# Side-chain replacements in a nanobody modelled against a thioesterase domain

The starting design was a 126-residue nanobody (VHH) directed at a thioesterase domain-containing protein from Alphaproteobacteria. All structures, and all judgements of whether a replacement strengthened, weakened or maintained binding, came from computation rather than measurement. Residues were numbered sequentially along each chain, not by an antibody scheme.

Target sequence: MSSEYERLLRETAAAIPYLAFLGIRFETAGNELTGVLPYAPDLIGNPLIPALHGGVTAAFLEVTAITGLVWSGLRQGVIAVQAPVILPKTIDLTIDYLRPGTARDAFARARINRSGRRYASVHVEAWQDEPDRPFAQATGHFLMQRG

Starting nanobody sequence: DVQLVESGGGLVQAGGSLRVSCAASGRTLSSYDFGWFRQAPGKEREFVAAISWARGSTYYADSVKGRFTISRDSAKNTVYLQMNSLKPEDTAVYYCAAIPPFFIDAMFRAGEYDYWGQGTQVTVSS

Co-folded model of the target and the binder:
């Protein structure tokens, strides 16, 4: 059954129409959180390949990074268990577009490099075939908000 | 709040077709996923199909893939379940439900859905 943390994230995300618009979803397996970007034709930026829009890929990486940071923080007691969850704020996001994202579902996973009282650093990679062969990746820095 | 009203249930012979409808009303319908669940007597409510309102992505239980189609009509604020090649095992009360989207695996679990209709009976005779 879902944990209290899953419900809190779901309720917080419901107040953000942009997430529903992009169609970004998440799967859990134990402690691991995987972002899912279900394909839709509207997500194509370069119709000749076709390739996913770079802006869509960037949003997917950012949302996955923030969600991964919050998921880990709730489980470790670093982020307050409250409704709504107070989300970290993005300071920056540096993105490497390694190869074109194709017209298929995409997946992403975040790894927390460091999480302190005020700042966190997160690495996030997106793939379509194999997790070890990403088509895009990012490192982001986030302002942690304690209330 | 989201309010859901199902209609279109009835009696149909095995191998036949039936379409059930779910009229949705409320604020921000585009911020929800919608699902169909069914409950046969003495059984737990089980997932049938779901659709993302905003993107139109669809999900199906293995038992109905290829036979059932979920769709929506945003102009009418209505979610549909087209049921073809019906079997006696499909006999159940069919419920429409709404969930704020986030976790894919939550879409498959009735306990995650916040809003429910009252249901419509579908009976498939052999």
């Amino acid at each position: 059954m879902s944990s209290e943390y899953e419900r809190l994230l779901r309720e917080t995300a419901a107040a953000i129409p942009y997430l529903a618009f992009l169609g970004i979803r998440f799967e859990t397996a134990g402690n691991e959180l995987t972002g899912v970007l279900p394909y839709a034709p509207d997500l194509i930026g370069n119709p000749l390949i076709p390739a996913l829009h770079g802006g869509v890929t960037a949003a997917f990486l950012e949302v996955t990074a923030i969600t991964g940071l919050v998921w880990s923080g709730l489980r470790q007691g670093v982020i307050a268990v409250q409704a709504p969850v107070i989300l970290p704020k993005t300071i920056d996001l540096t993105i490497d577009y390694l190869r074109p994202g194709t017209a298929r579902d995409a997946f992403a996973r975040a790894r927390i490099n460091r999480s302190g009282r005020r700042y966190a650093s997160v690495h996030v990679e997106a793939w379509q075939d194999e997790p070890d062969r990403p088509f895009a990746q990012a490192t982001g820095h986030f302002l942690m908000q304690r209330g | 709040d989201v309010q859901l009203v199902e209609s279109g249930g009835g009696l149909v012979q095995a191998g036949g077709s039936l379409r059930v409808s779910c009229a949705a009303s409320g604020r921000t319908l585009s911020s929800y996923d919608f699902g169909w669940f069914r409950q046969a007597p003495g059984k737990e409510r089980e997932f049938v199909a779901a659709i993302s309102w905003a993107r139109g992505s669809t999900y199906y239980a293995d038992s109905v893939k290829g036979r059932f189609t979920i769709s929506r009509d945003s102009a009418k604020n209505t979610v549909y379940l087209q049921m073809n090649s019906l079997k006696p095992e499909d006999t159940a009360v069919y419920y429409c439900a709404a969930i704020p989207p986030f976790f894919i695996d939550a879409m498959f679990r009735a306990g995650e859905y916040d809003y429910w209709g009252q249901g419509t009976q579908v009976t498939v005779s052999s």

The nanobody's CDR3 lay across a target helix and the neighbouring strand. Its Phe102 rested against target Leu9, Arg10, Ala13, Phe26 and Thr67, and its Phe103 against target Glu6, Leu9, Phe26 and Thr28. The backbones of nanobody Phe102 and Ile104 were hydrogen-bonded to that of target Phe26.

Around this segment, nanobody Asp33 formed a salt bridge with target Arg25, as did Arg55 with target Asp42, Arg109 with target Glu6, Glu112 with target Arg7 and Arg10, and Asp114 with target Arg10. Each design was made from, and compared with, the best one so far, termed the template. All replacements were in the nanobody.

## CDR3 between the helix and the strand

When F103R/R109F was introduced, the complex with the target was predicted to be weaker. No reliable binding arrangement emerged, so new contacts could not be assigned. The exchange put a charge where Phe103 had met target Leu9 and Phe26, and removed the charge that had paired with target Glu6. Either could have contributed, and the template was retained.

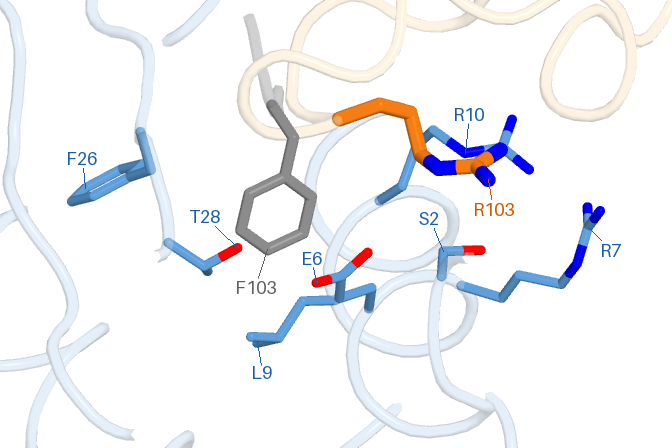
F103R, with the variant overlaid on the earlier pose, is shown near target Glu6, Leu9 and Phe26 (old side chain gray, new side chain orange, target residues blue). Here and below, any dashes link polar atoms that lie close in one sampled model; some don't hold up in repeat predictions, and the text doesn't count them.

The F103M/R109K variant was also predicted to bind less tightly than the template, and was set aside. These were milder replacements, since methionine is hydrophobic and lysine keeps the positive charge, yet the nanobody's position was again uncertain. A flexible chain may have been a poor substitute for the flat ring of Phe103, although the lysine's effect could not be separated.

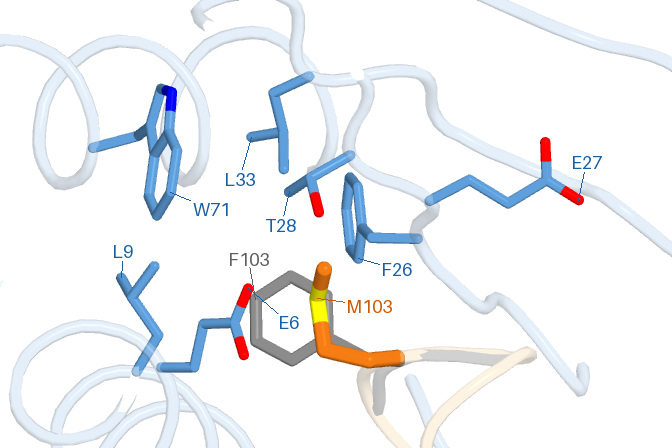
F103M is shown with target Glu6, Leu9, Phe26 and Thr28.

With I104Q/R109T, the modelled complex seemed more loosely bound, and the pair was dropped. Nanobody Ile104 had lain against target Arg25, Glu27 and Val36, a surface whose side-chain carbons offer nonpolar contact despite its charges. Glutamine brought a polar amide there, while threonine could not form a salt bridge with target Glu6. Without a dependable model of the complex, neither could be singled out.

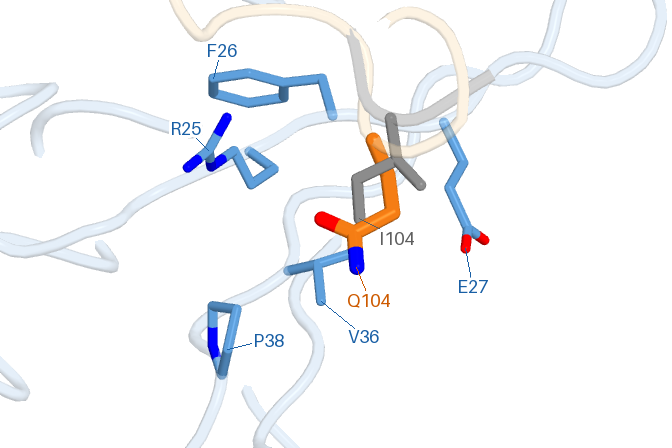
I104Q is shown with target Arg25, Glu27 and Val36.

## The strand face and the adjoining loop

When S57F/I104L was introduced, the predicted complex was tighter, and this design became the template. In CDR2, Ser57 had only grazed target Pro38, whereas Phe57 extended over target Pro38, Tyr39 and Ala40. Leu104 kept the backbone hydrogen bond and the contacts with target Arg25 and Glu27, but not Val36.

The added aromatic surface was a plausible source of the gain, though neither replacement was tested alone. Nanobody Asp105 also no longer sat near the like charge of target Glu6. The hydrogen bond from nanobody Ser52 to target Arg25 and the salt bridge from nanobody Arg109 to target Glu6 both disappeared, suggesting that neither was indispensable.

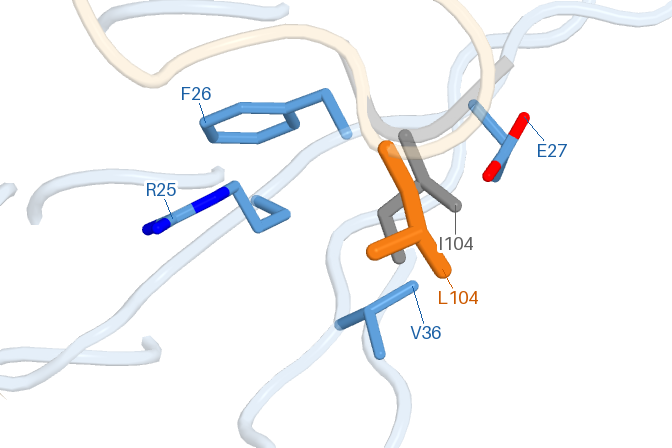
I104L is shown with target Arg25, Phe26, Glu27 and Val36.

## CDR3 along the strand and its flanks

The F102T/D105G variant was predicted to bind far less tightly than the template, and was discarded. Nanobody Phe102 had occupied a largely hydrophobic site, which by then included target Leu19, while Asp105 had made no persistent contact. The variant could not be placed reliably. Threonine was probably too small to fill the site, but glycine may also have loosened the loop.

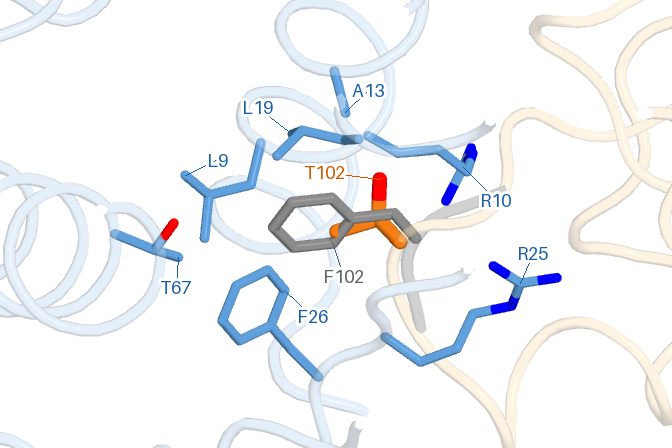
F102T is shown with target Leu9, Ala13, Leu19 and Phe26.

With L104V/E112Y, the complex seemed just as tightly bound in the prediction, so the template stood. Val104 kept the strand contacts and regained target Val36. Where Glu112 had made a backbone hydrogen bond to target Arg10, Tyr112 lay against that arginine and hydrogen-bonded to target Glu6. These gains may have been offset as nanobody Phe102 lost contact with target Leu19, and Phe103 with target Phe26 and Thr28.

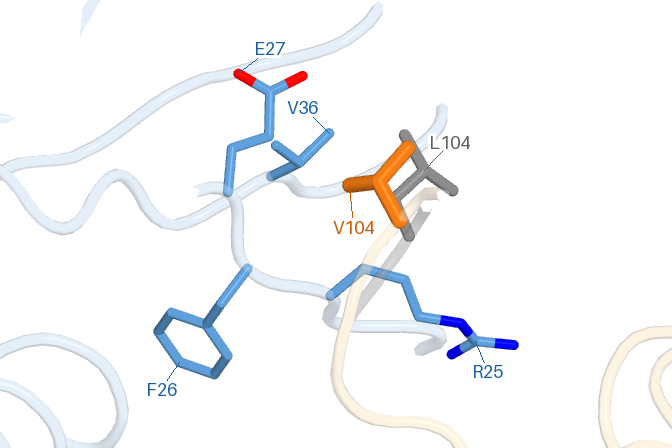
L104V is shown with target Arg25, Phe26, Glu27 and Val36.

Introducing D105S alone gave a complex predicted to be tighter, and the replacement was carried forward. Aspartate had found no lasting partner, but serine hydrogen-bonded to target Glu27 through both side chain and backbone. A neutral hydroxyl can donate a hydrogen bond to a carboxylate that aspartate would repel, which probably suited this acidic part of the strand. Contact between nanobody Pro100 and target Ala14 was lost.

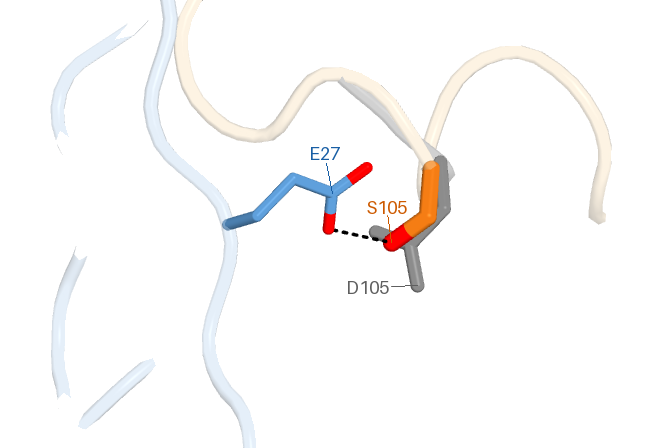
D105S is shown with target Glu27.

The A106S variant was expected to bind about as tightly as the template, and was not adopted. Neither alanine nor serine engaged the target consistently from this CDR3 position, so the added hydroxyl had no evident partner there.

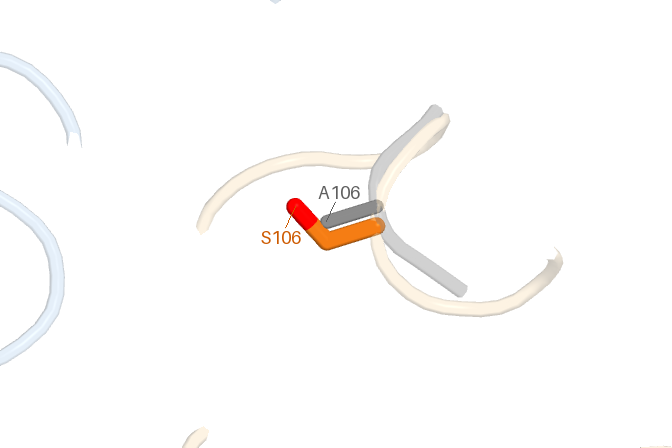
A106S is shown, with no target residue close enough to be drawn.

With F102E, the modelled complex seemed far more loosely bound, and the template was kept. No well-defined binding geometry remained. Placing a carboxylate among target Leu9, Ala13, Leu19 and Phe26 would mean stripping it of water while giving up the ring's packing, a cost that nearby target Arg10 apparently could not repay.

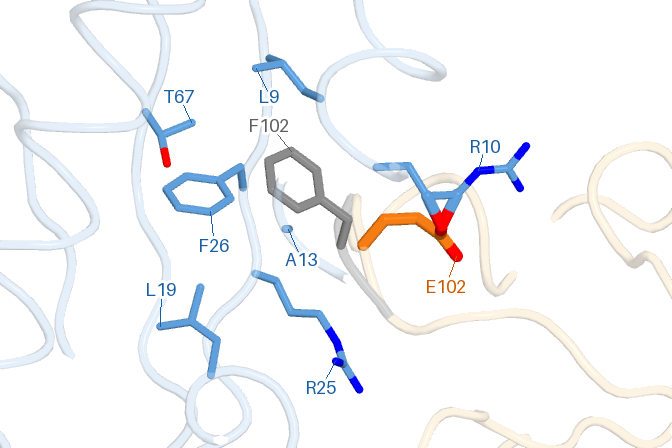
F102E is shown with target Leu9, Arg10, Ala13, Leu19 and Phe26.

## CDR2 and the patch around target Leu22

When R55F/L104H was introduced, predicted binding was essentially no different, and the template was unchanged. Nanobody Arg55 had touched target Leu22 and Gly23 and paired with target Asp42. Phe55 exchanged that salt bridge for packing against target Leu22, Ala40, Asp42 and Leu43, while His104 preserved the contacts of leucine.

Elsewhere, nanobody Trp53 reached target Ala20, but Pro101 lost target Arg25 and Phe102 lost target Thr67. The two replacements may each have been neutral, or may have cancelled.

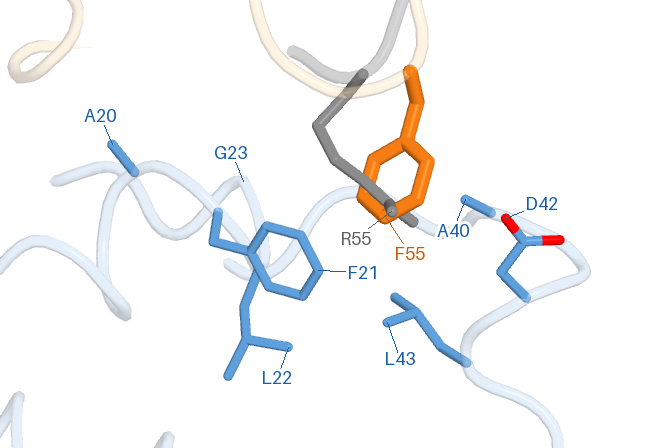
R55F is shown with target Leu22, Ala40, Asp42 and Leu43.

The R55L variant was predicted to bind more tightly than the template, and took its place. Leucine settled against target Leu22, Ala40 and Leu43, suggesting that nonpolar packing on this patch was worth more than an exposed salt bridge to target Asp42. Phenylalanine had reached the same patch without a net gain, but only alongside His104, so the two were not directly comparable.

Nanobody Phe57 meanwhile gained target Gly23 and relinquished target Tyr39 and Ala40, and nanobody Ile99 no longer packed against target Arg10.

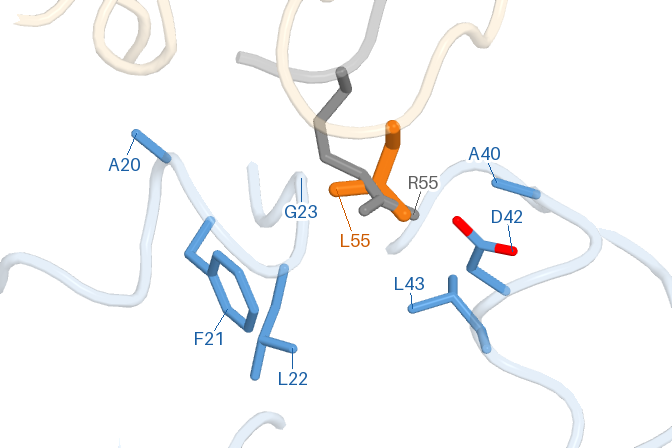
R55L is shown with target Leu22, Gly23, Ala40 and Leu43.

## The CDR3 aromatic pair and the periphery

With F103N, the complex seemed far more loosely bound in the calculation, and the replacement was rejected. In the template, the ring had lain against target Glu6 and Phe26, whereas the variant had no credible docked arrangement. As a lone replacement, it showed that position 103 was sensitive in its own right, probably because a short polar amide could not supply the ring's nonpolar surface.

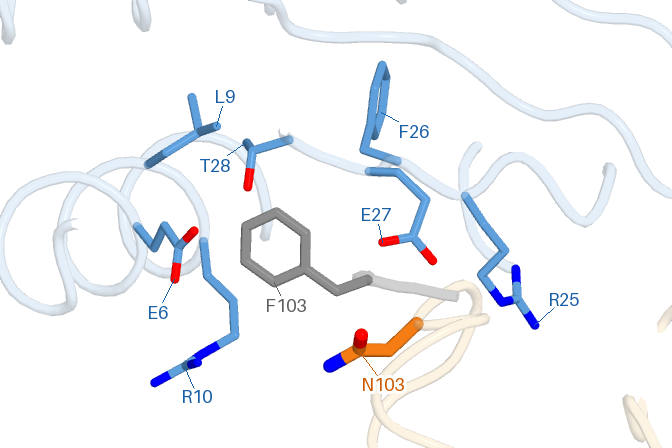
F103N, overlaid on the earlier pose, is shown with target Glu6, Leu9 and Phe26.

When F102R was introduced, the predicted complex was far weaker, so the template remained. The nanobody's placement was again unresolved. Arginine would have brought a positive charge into a hydrophobic site bordered by target Arg10. Since threonine and glutamate had also fared poorly, the common cause was more likely loss of the hydrophobic ring than any particular charge.

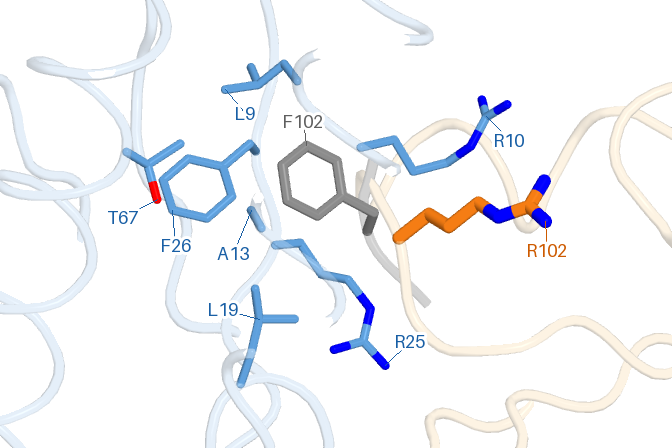
F102R, overlaid on the earlier pose, is shown with target Leu9, Arg10, Leu19 and Phe26.

The T28A/A106S variant was predicted to bind more tightly than the template, and both replacements were kept. Neither nanobody position, 28 in CDR1 or 106 in CDR3, made persistent target contact before or after. Nanobody Pro101 gained contact with target Leu19, while Ser105 lost its hydrogen bonds to target Glu27.

These contacts did not readily explain the gain. A106S had been neutral on an earlier template, which hinted at an indirect effect of T28A or of the combination, but T28A was never tested alone.

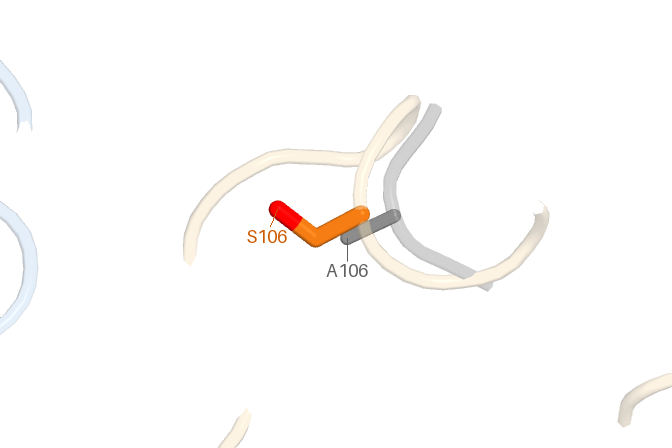
A106S is shown, with no target residue near enough to appear.

With F103H, the modelled complex seemed far more loosely bound, and the replacement was not retained. Nanobody Phe103 had contacted target Glu6, Phe26 and Thr28, but the variant could not be positioned with any certainty. Histidine is aromatic yet smaller and more polar, so a flat ring alone appeared insufficient.

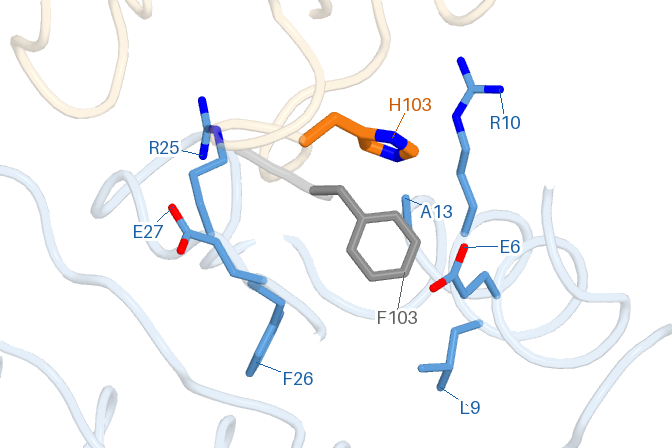
F103H, overlaid on the earlier pose, is shown with target Glu6, Leu9 and Phe26.

When I99V/F103K was introduced, the complex was predicted to be far weaker, and the template stood. No trustworthy contacts could be assigned. Nanobody Ile99 had only brushed target Arg10, so lysine was the likelier cause, in keeping with the other replacements of Phe103. The chance of pairing with target Glu6 apparently did not compensate for the missing ring.

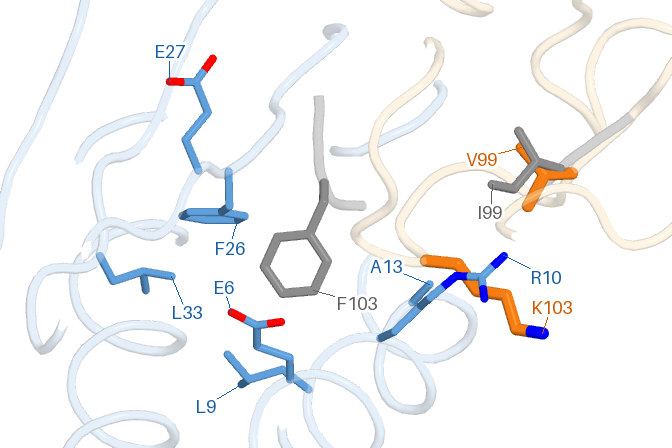
F103K and I99V, overlaid on the earlier pose, are shown with target Glu6, Arg10 and Phe26.

## The resulting interface

The best design carried T28A/R55L/S57F/I104L/D105S/A106S. It was predicted to bind far more tightly than the starting nanobody, and its interface was modelled with confidence.

Final nanobody sequence: DVQLVESGGGLVQAGGSLRVSCAASGRALSSYDFGWFRQAPGKEREFVAAISWALGFTYYADSVKGRFTISRDSAKNTVYLQMNSLKPEDTAVYYCAAIPPFFLSSMFRAGEYDYWGQGTQVTVSS

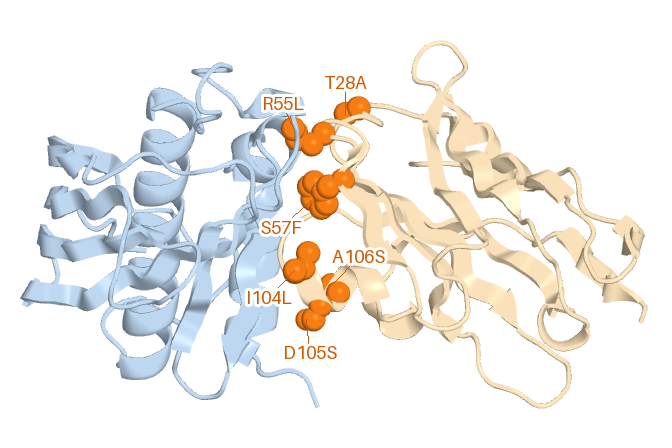
The whole final complex is shown with the target in pale blue, the nanobody in pale orange and the side chains that differ from the start as orange spheres.

The predictions favored, above all, phenylalanine at nanobody positions 102 and 103, the first among target Leu9, Arg10, Ala13, Leu19 and Phe26, and the second against target Glu6, Phe26 and Thr28. Backbone hydrogen bonds from positions 102 and 104 to target Phe26 accompanied this core. The side chain at 104 seemed more adaptable: leucine was retained, and valine and histidine appeared in designs with unchanged predicted binding.

In CDR2, the predictions favored hydrophobic coverage, with leucine at 55 on the target's Leu22, Ala40 and Leu43 patch and, less certainly, phenylalanine at 57 by target Gly23, Arg25 and Pro38. Near target Glu27, they preferred neutral serine to aspartate at 105, although its hydrogen bonds did not persist. The salt bridges from nanobody Asp33 to target Arg25 and from Asp114 to target Arg10 remained but were never tested, while those from positions 55 and 109 appeared dispensable. What the predictions most clearly disfavored was a smaller, polar or charged side chain in place of either CDR3 phenylalanine at 102 and 103.